The binder, an antibody Fv, covered a surface of malonate decarboxylase acyl carrier protein where glycine-rich loops met helices bearing methionines and polar side chains. All structures and outcomes were computed, so the rankings reflect predictions and not measured affinities.

Target sequence: MESFLFTHPATKSIDRPAHVGVVGSGDLEIILEPNDQATVEVSIRTHVTGHKATWEAVIKRFFEQHDIAANVKINDFGATPGMVAMRLAQAVEVSSYD

Starting design: VH: QVQLQESGPGLVKPSETLSLTCTVSGFNIKYFDIHWVRQAPGKGLEWLGVILTQGTKIYNTPFTSRLTISVDTSKNQFSLKLSSVTAADTAVYYCARYSSNALLHWGQGTLVTVSS VL: EIVLTQSPDFQSVTPKEKVTITCRASQSVDIFLHWYQQKPDQSPKLLIKHASQLLSGIPSRFSGSGSGTDFTLTINSLEAEDAATYYCQQDYGLPLTFGQGTKLEIK

The predicted pose of the binder on its target:
Amino acid sequence: MESFLFTHPATKSIDRPAHVGVVGSGDLEIILEPNDQATVEVSIRTHVTGHKATWEAVIKRFFEQHDIAANVKINDFGATPGMVAMRLAQAVEVSSYD
Amino acid sequence: QVQLQESGPGLVKPSETLSLTCTVSGFNIKYFDIHWVRQAPGKGLEWLGVILTQGTKIYNTPFTSRLTISVDTSKNQFSLKLSSVTAADTAVYYCARYSSNALLHWGQGTLVTVSS
Amino acid sequence: EIVLTQSPDFQSVTPKEKVTITCRASQSVDIFLHWYQQKPDQSPKLLIKHASQLLSGIPSRFSGSGSGTDFTLTINSLEAEDAATYYCQQDYGLPLTFGQGTKLEIK
């Protein structure tokens, strides 16, 4: 079990909290909560060790393309980086009013 | 016991909309992501997009204006619509379930030919 | 997007010999590269996930190796039933992408 914290500058708040990634394929849970900071803060808990650099790359790549200010909690059970990106995109969509 | 089965029209005229269904069994579709992949005759595989749990859709960039993926959980069915088709859209279309961290379960595919 | 380039495009091979197929990624995909076998008129079949993890039910003559940008699929003692097209695929980044394929035929 490993844990990481990443931050990235951001300017746009989310409209509401989001909780995605339940039991099933991908094995990744994400919680988004609004914050009053000009950052996105990503805390990650993963059951798979040895991939910190990959986590950094995936998170940086995603939030360079998605400007949101939020606290992001990720509970990972072995998702691939593509699945992480998909779940993050889902969480951002859920956090926005239609 | 996981099964996916594509079905579609076989032949579609240029400029019309291609519509496919993927009927699934052996799992609860509310808990799994479903991907769509196509293969032009004699060519490689091309990822079209995915519908995630809770209904979020992600499309490969060339298809964002023409592609609609949807789900009807009461019928165990996923659907794909591709508008304004041309001969370049002639392909075998697959649905696939993402599980165990890979595209593990595939349907048999359905050929759609775009021709006058 | 991440481009996967396979080598060779086509190979005529002798039964019982060792076959090696390579896949090169345009940028690192860590270990997140998978191998599929596709026989004529069939859907792709996952052989190996995460570069080297052989799927249950796949013959042990198949193996995979590599990380980063360079990956190899090996068939140690080719059988006639292994005549197929082989694809690598990455899910390190979006969009998901496949190599162009390697067709193996039996001499």

Residues are numbered sequentially along each chain, and binder residues are labelled heavy or light. Each trial altered the best design so far, called the parent sequence, which was replaced only when a variant ranked higher.

Trial 1 put histidine in place of heavy Gln54 and glutamate in place of light Asp30, and this form was predicted to perform worse than the parent sequence. In CDR-H2, the glutamine had grazed target His19, Val20, Gln90 and Val94, whereas histidine rested on Val94 alone. In CDR-L1, glutamate kept the aspartate's hydrogen bond to target Thr54 but lost the one to His51. Light Tyr92 also lost contacts, and neither mutation could be singled out.

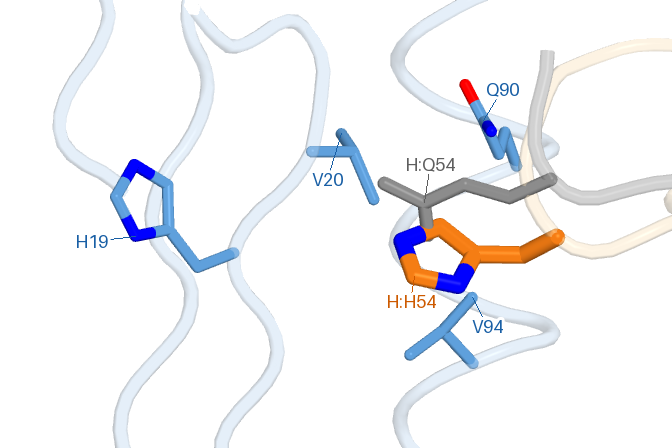
Histidine (orange) in place of heavy Gln54 (gray), with target His19, Val20, Gln90 and Val94 (blue). Each close-up shows one of several predicted models, with close polar atoms joined by dashes; the discussion ignores those that don't recur across predictions.

In trial 2, predicted binding with asparagine in place of light Asp30 was about the same. The neutral amide still hydrogen-bonded to target Thr54, although both it and light Ile31 lost touch with target His51. This suggested that neither the negative charge nor those contacts contributed much.

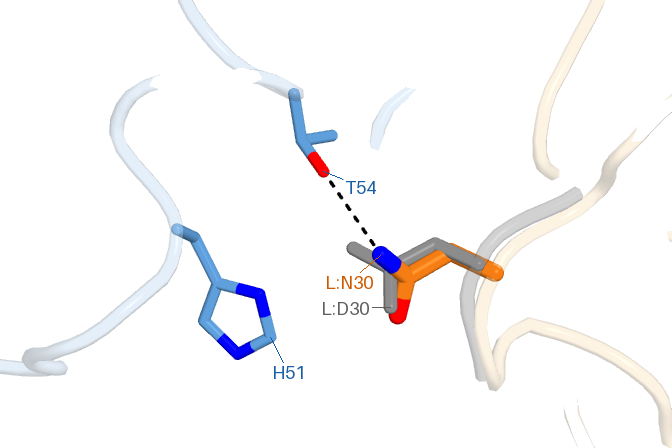
Asparagine in place of light Asp30, with target His51 and Thr54.

Trial 3 tested glutamate in place of light Asp91, which probably improved predicted binding relative to the parent sequence. Both acids at this CDR-L3 position lay against target Thr80, hydrogen-bonded to it, and made a backbone hydrogen bond with target Gly82. Elsewhere, heavy Thr53 gained a hydrogen bond to target Gln90, while heavy Tyr98 lost one to target Thr80, among other shifts. The longer acid may have reached the threonine more comfortably, but the contacts did not clearly explain the gain. The mutation was carried forward.

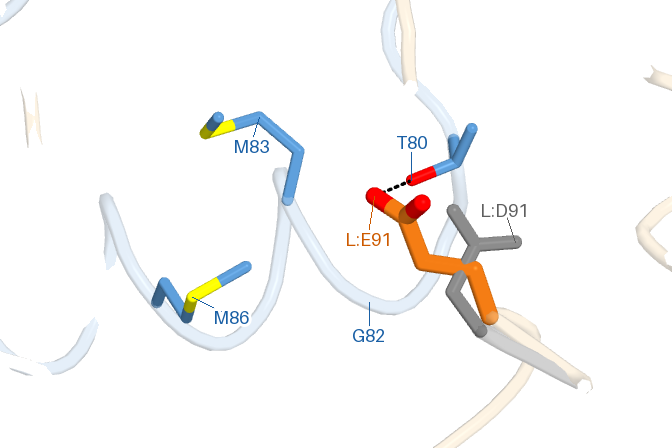
Glutamate in place of light Asp91, with target Thr80, Gly82, Met83 and Met86.

Trial 4 considered histidine in place of light Asp30 and threonine in place of light Ile31. Predicted affinity was neither appreciably raised nor lowered. Histidine only brushed target Thr54, giving up the hydrogen bonds to it and to target His51, and threonine lost the isoleucine's packing against that same His51. As in trial 2, these CDR-L1 contacts seemed dispensable.

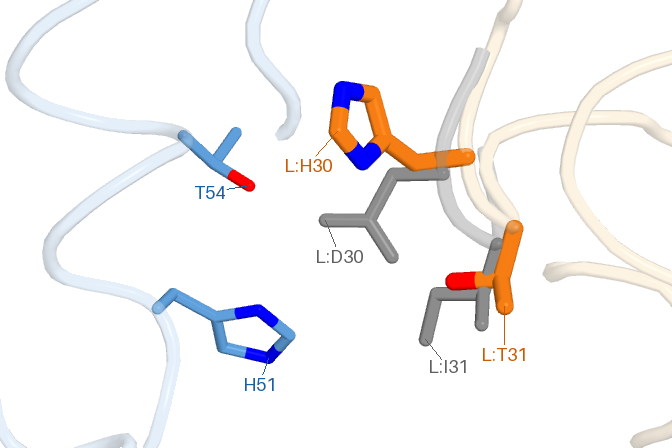
Histidine in place of light Asp30 and threonine in place of light Ile31, with target His51 and Thr54.

With histidine in place of heavy Gly55 and lysine in place of light Glu91, the trial 5 binder was predicted to underperform the parent sequence. Heavy position 55, in CDR-H2, made no lasting contact in either form. Lysine spread across target Thr80, Gly82, Met83 and Met86, but its hydrogen bonding to Thr80 now involved backbone. Losing the acid was a plausible cause, although replacing a flexible glycine could also have strained its loop.

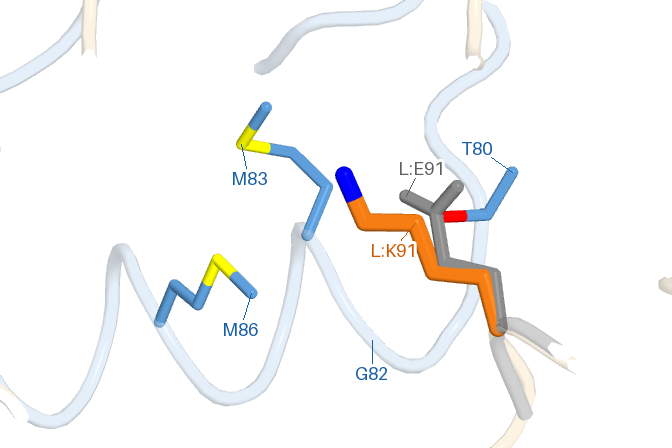
Lysine in place of light Glu91, with target Thr80, Gly82, Met83 and Met86.

In trial 6, modelled binding with arginine in place of heavy Thr56 was weaker. The CDR-H2 threonine had packed against target Gln90 and Glu93 and hydrogen-bonded to the latter. Arginine kept the packing, reached target Ala89 and formed a salt bridge with Glu93. That charge pair may not have repaid the cost of desolvating and ordering a long, flexible side chain.

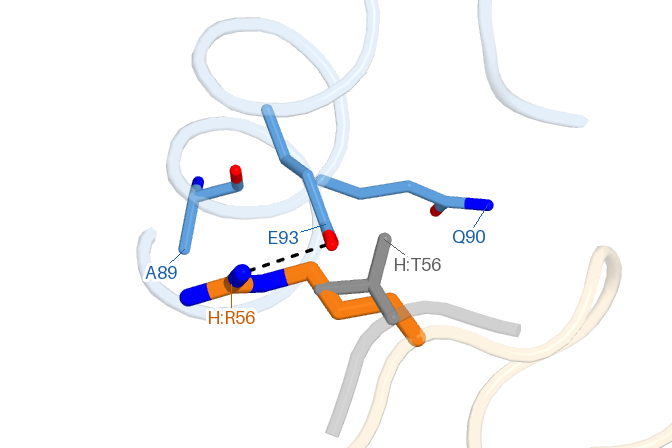
Arginine in place of heavy Thr56, with target Ala89, Gln90 and Glu93.

Trial 7 put phenylalanine in place of both heavy Tyr98 and light Tyr92, and in the predictions this form performed worse against the target. The CDR-H3 ring at heavy 98 still lay on target Met83. The CDR-L3 residue at light 92 kept its contacts with target Thr54, Arg61 and Pro81, adding some packing against the arginine. At least one hydroxyl apparently mattered, but the contacts did not reveal which or why.

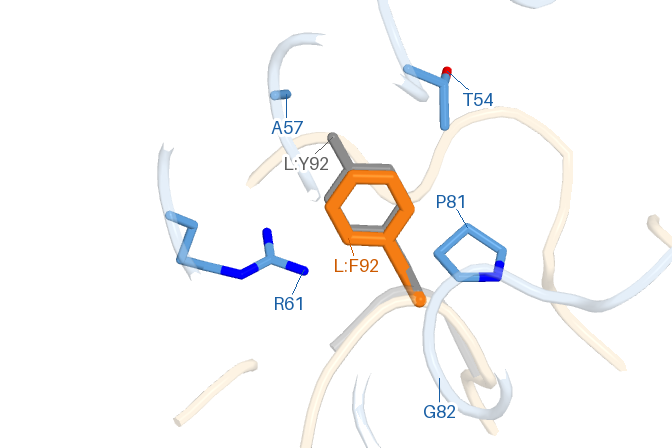
Phenylalanine in place of light Tyr92, with target Thr54, Ala57, Arg61, Pro81 and Gly82.

In trial 8, computed binding with lysine in place of heavy Tyr31 and tyrosine in place of heavy Phe32 was stronger. Heavy Tyr31 had only skimmed target Val22, and neither the phenylalanine nor the two new CDR-H1 residues touched the target consistently. Direct contacts therefore left the improvement unexplained, and neither mutation was tested alone. Both entered the parent sequence.

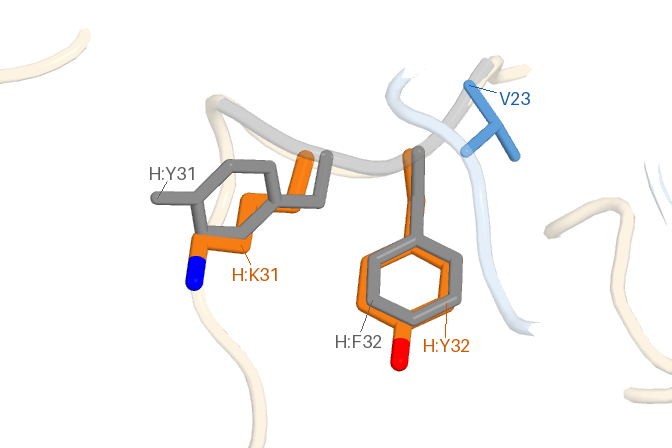
Lysine in place of heavy Tyr31 and tyrosine in place of heavy Phe32, with target Val23.

Trial 9 tested threonine in place of heavy Asn101, which probably left predicted binding level with the parent sequence. The CDR-H3 asparagine had hydrogen-bonded to the backbone of target Gly26, whereas threonine packed against target Gly26 and Thr80. Light Glu91 also gained a backbone hydrogen bond to that Thr80. These gains may have offset the lost bond.

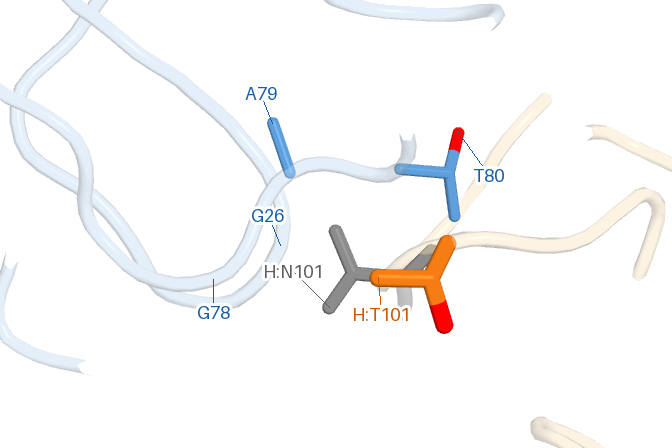
Threonine in place of heavy Asn101, with target Gly26, Gly78, Ala79 and Thr80.

Trial 10 considered threonine in place of heavy Asn101 together with phenylalanine in place of light Leu94. Expected affinity was sharply lowered. The CDR-L3 leucine had sat against target Ala85 and Met86, but phenylalanine left both and merely grazed target Arg61, to which light Tyr92 lost its backbone hydrogen bond. Because the threonine alone had been neutral, the loss pointed to phenylalanine, whose rigid ring was probably too bulky for this spot on the helix.

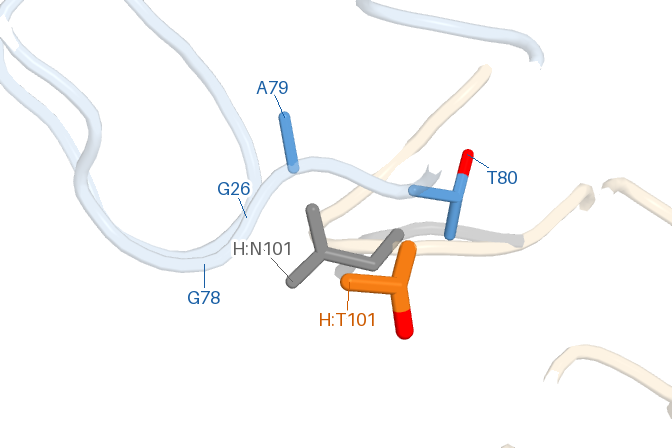
Threonine in place of heavy Asn101, with target Gly26, Gly78, Ala79 and Thr80.

With asparagine in place of heavy Lys31 and phenylalanine in place of light Tyr92, the trial 11 binder was predicted to fall short of the parent sequence. Neither residue at heavy 31 held a contact with the target. Phenylalanine retained the packing against target Pro81 and the backbone hydrogen bond to Arg61, but leaned on target Thr54 instead of the arginine. Together with trial 7, this suggested a preference for tyrosine at light 92, although a second mutation confounded both comparisons.

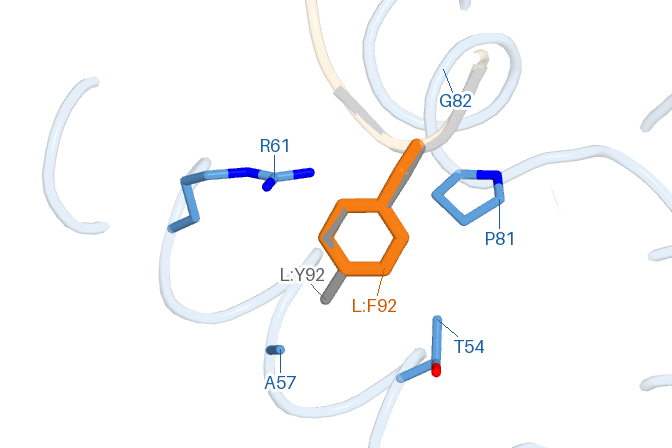
Phenylalanine in place of light Tyr92, with target Thr54, Ala57, Arg61, Pro81 and Gly82.

In trial 12, predicted binding with lysine in place of heavy Thr56 and threonine in place of light Glu91 was far weaker. Like arginine earlier, lysine exchanged a hydrogen bond to target Glu93 for a salt bridge. The new threonine still hydrogen-bonded to target Thr80 and Gly82, but light His50 lost its packing against that Thr80, and heavy Asn101 lost its bond to target Gly26. Trials 5 and 6 made both the long basic side chain and the missing acid plausible causes, but their shares could not be separated.

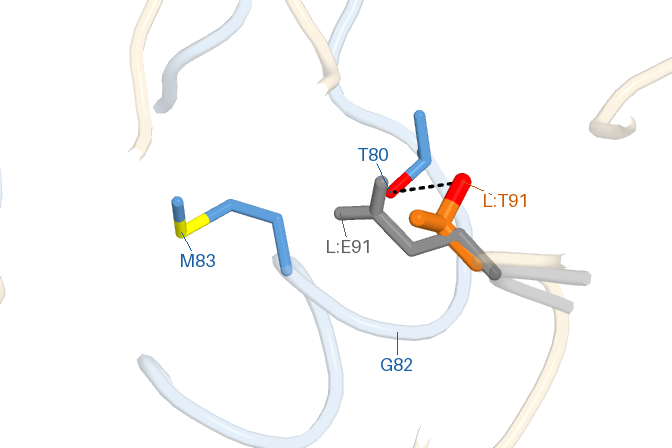
Threonine in place of light Glu91, with target Thr80, Gly82 and Met83.

Trial 13 tested alanine in place of heavy Tyr32 and tryptophan in place of heavy Leu52, a variant expected to bind far worse than the parent sequence. Heavy 32 made no stable contact before or after. In CDR-H2, tryptophan kept the leucine's packing against target Met86 and Gln90 and extended to Arg87. However, heavy Asp33 lost its salt bridge to that arginine, and heavy Thr53 lost its hydrogen bonds to target Gln90. The large ring may have crowded out these polar pairs, though alanine could also have deprived CDR-H1 of internal support.

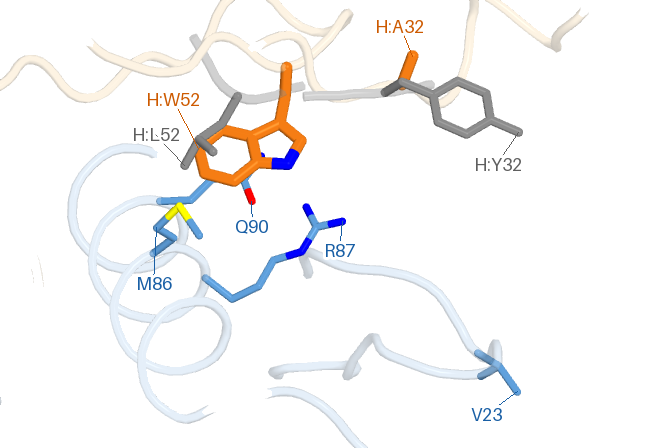
Tryptophan in place of heavy Leu52 and alanine in place of heavy Tyr32, with target Val23, Met86, Arg87 and Gln90.

Trial 14 considered isoleucine in place of light Val29 and valine in place of light Leu94. Predicted affinity was raised. Light 29, in CDR-L1, had no persistent target contact in either form. At light 94, valine stayed on target Met86 and touched Gly82 instead of Ala85. Across the interface, heavy Lys31 and Tyr32 engaged target Gly24, although heavy Asp33 came close to the like-charged target Asp27. A closer fit by the smaller side chain would agree with trial 10, but the isoleucine may also have contributed. Both mutations were kept.

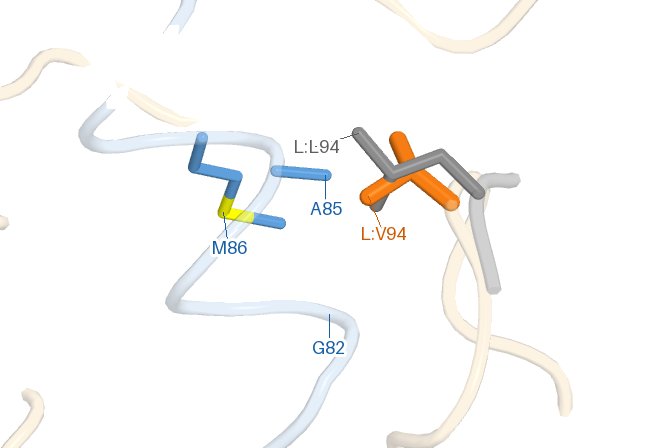
Valine in place of light Leu94, with target Gly82, Ala85 and Met86.

With leucine in place of heavy Asp33, the trial 15 binder was predicted to underperform the parent sequence by a wide margin. This CDR-H1 mutation removed the charge near target Asp27 and added packing against target Met83, but abolished the salt bridge with target Arg87. Heavy Lys31 and Tyr32 also lost their hold on target Gly24. The salt bridge and neighbouring loop contacts were apparently worth much more than relief from repulsion.

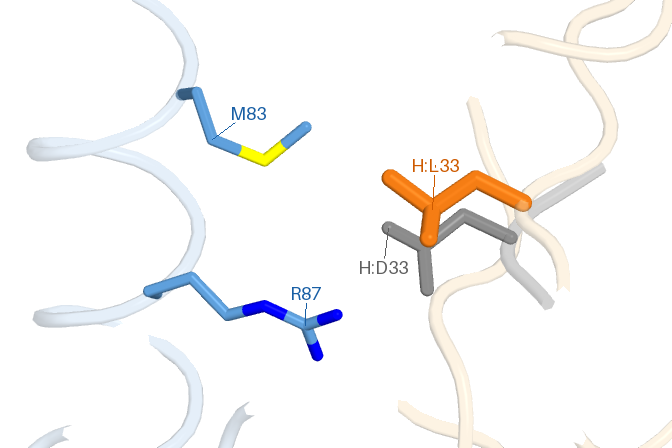
Leucine in place of heavy Asp33, with target Met83 and Arg87.

The best design overall came from trial 14 and differed from the start by heavy Lys31 and Tyr32 and light Ile29, Glu91 and Val94. It was predicted to bind far better than the starting design, with a confidently modelled interface.

Final design: VH: QVQLQESGPGLVKPSETLSLTCTVSGFNIKKYDIHWVRQAPGKGLEWLGVILTQGTKIYNTPFTSRLTISVDTSKNQFSLKLSSVTAADTAVYYCARYSSNALLHWGQGTLVTVSS VL: EIVLTQSPDFQSVTPKEKVTITCRASQSIDIFLHWYQQKPDQSPKLLIKHASQLLSGIPSRFSGSGSGTDFTLTINSLEAEDAATYYCQQEYGVPLTFGQGTKLEIK

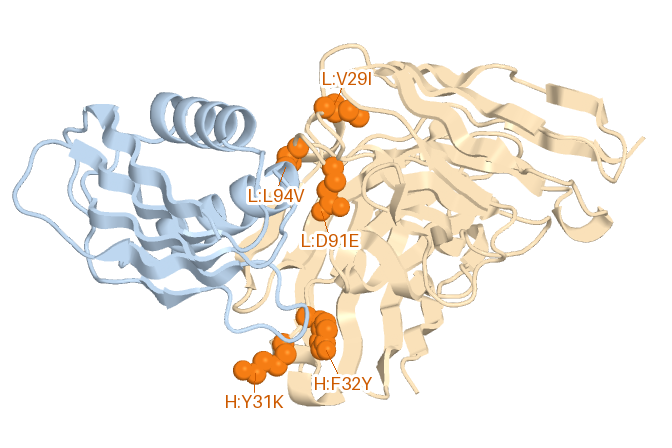
The final complex, with the target pale blue, the binder pale orange and side chains that differ from the start as orange spheres.

The predictions favored a binder that surrounded target Met86 with largely nonpolar side chains, including heavy Trp47, Leu52 and Ile58 and light Val94 and Leu96. Around this patch, they favored heavy Asp33 paired with target Arg87, and small hydroxyl-bearing residues, heavy Thr53 and Thr56, facing target Gln90 and Glu93. Glutamate was preferred at light 91 beside target Thr80 and, less certainly, tyrosine at light 92 against target Pro81. Heavy Lys31 and Tyr32 were favored as a pair, while light 30 and 31 and heavy 101 tolerated some variation. The predictions argued against removing the acid at heavy 33, placing a long basic residue at heavy 56, or introducing a bulky aromatic ring at light 94 or, more tentatively, at heavy 52.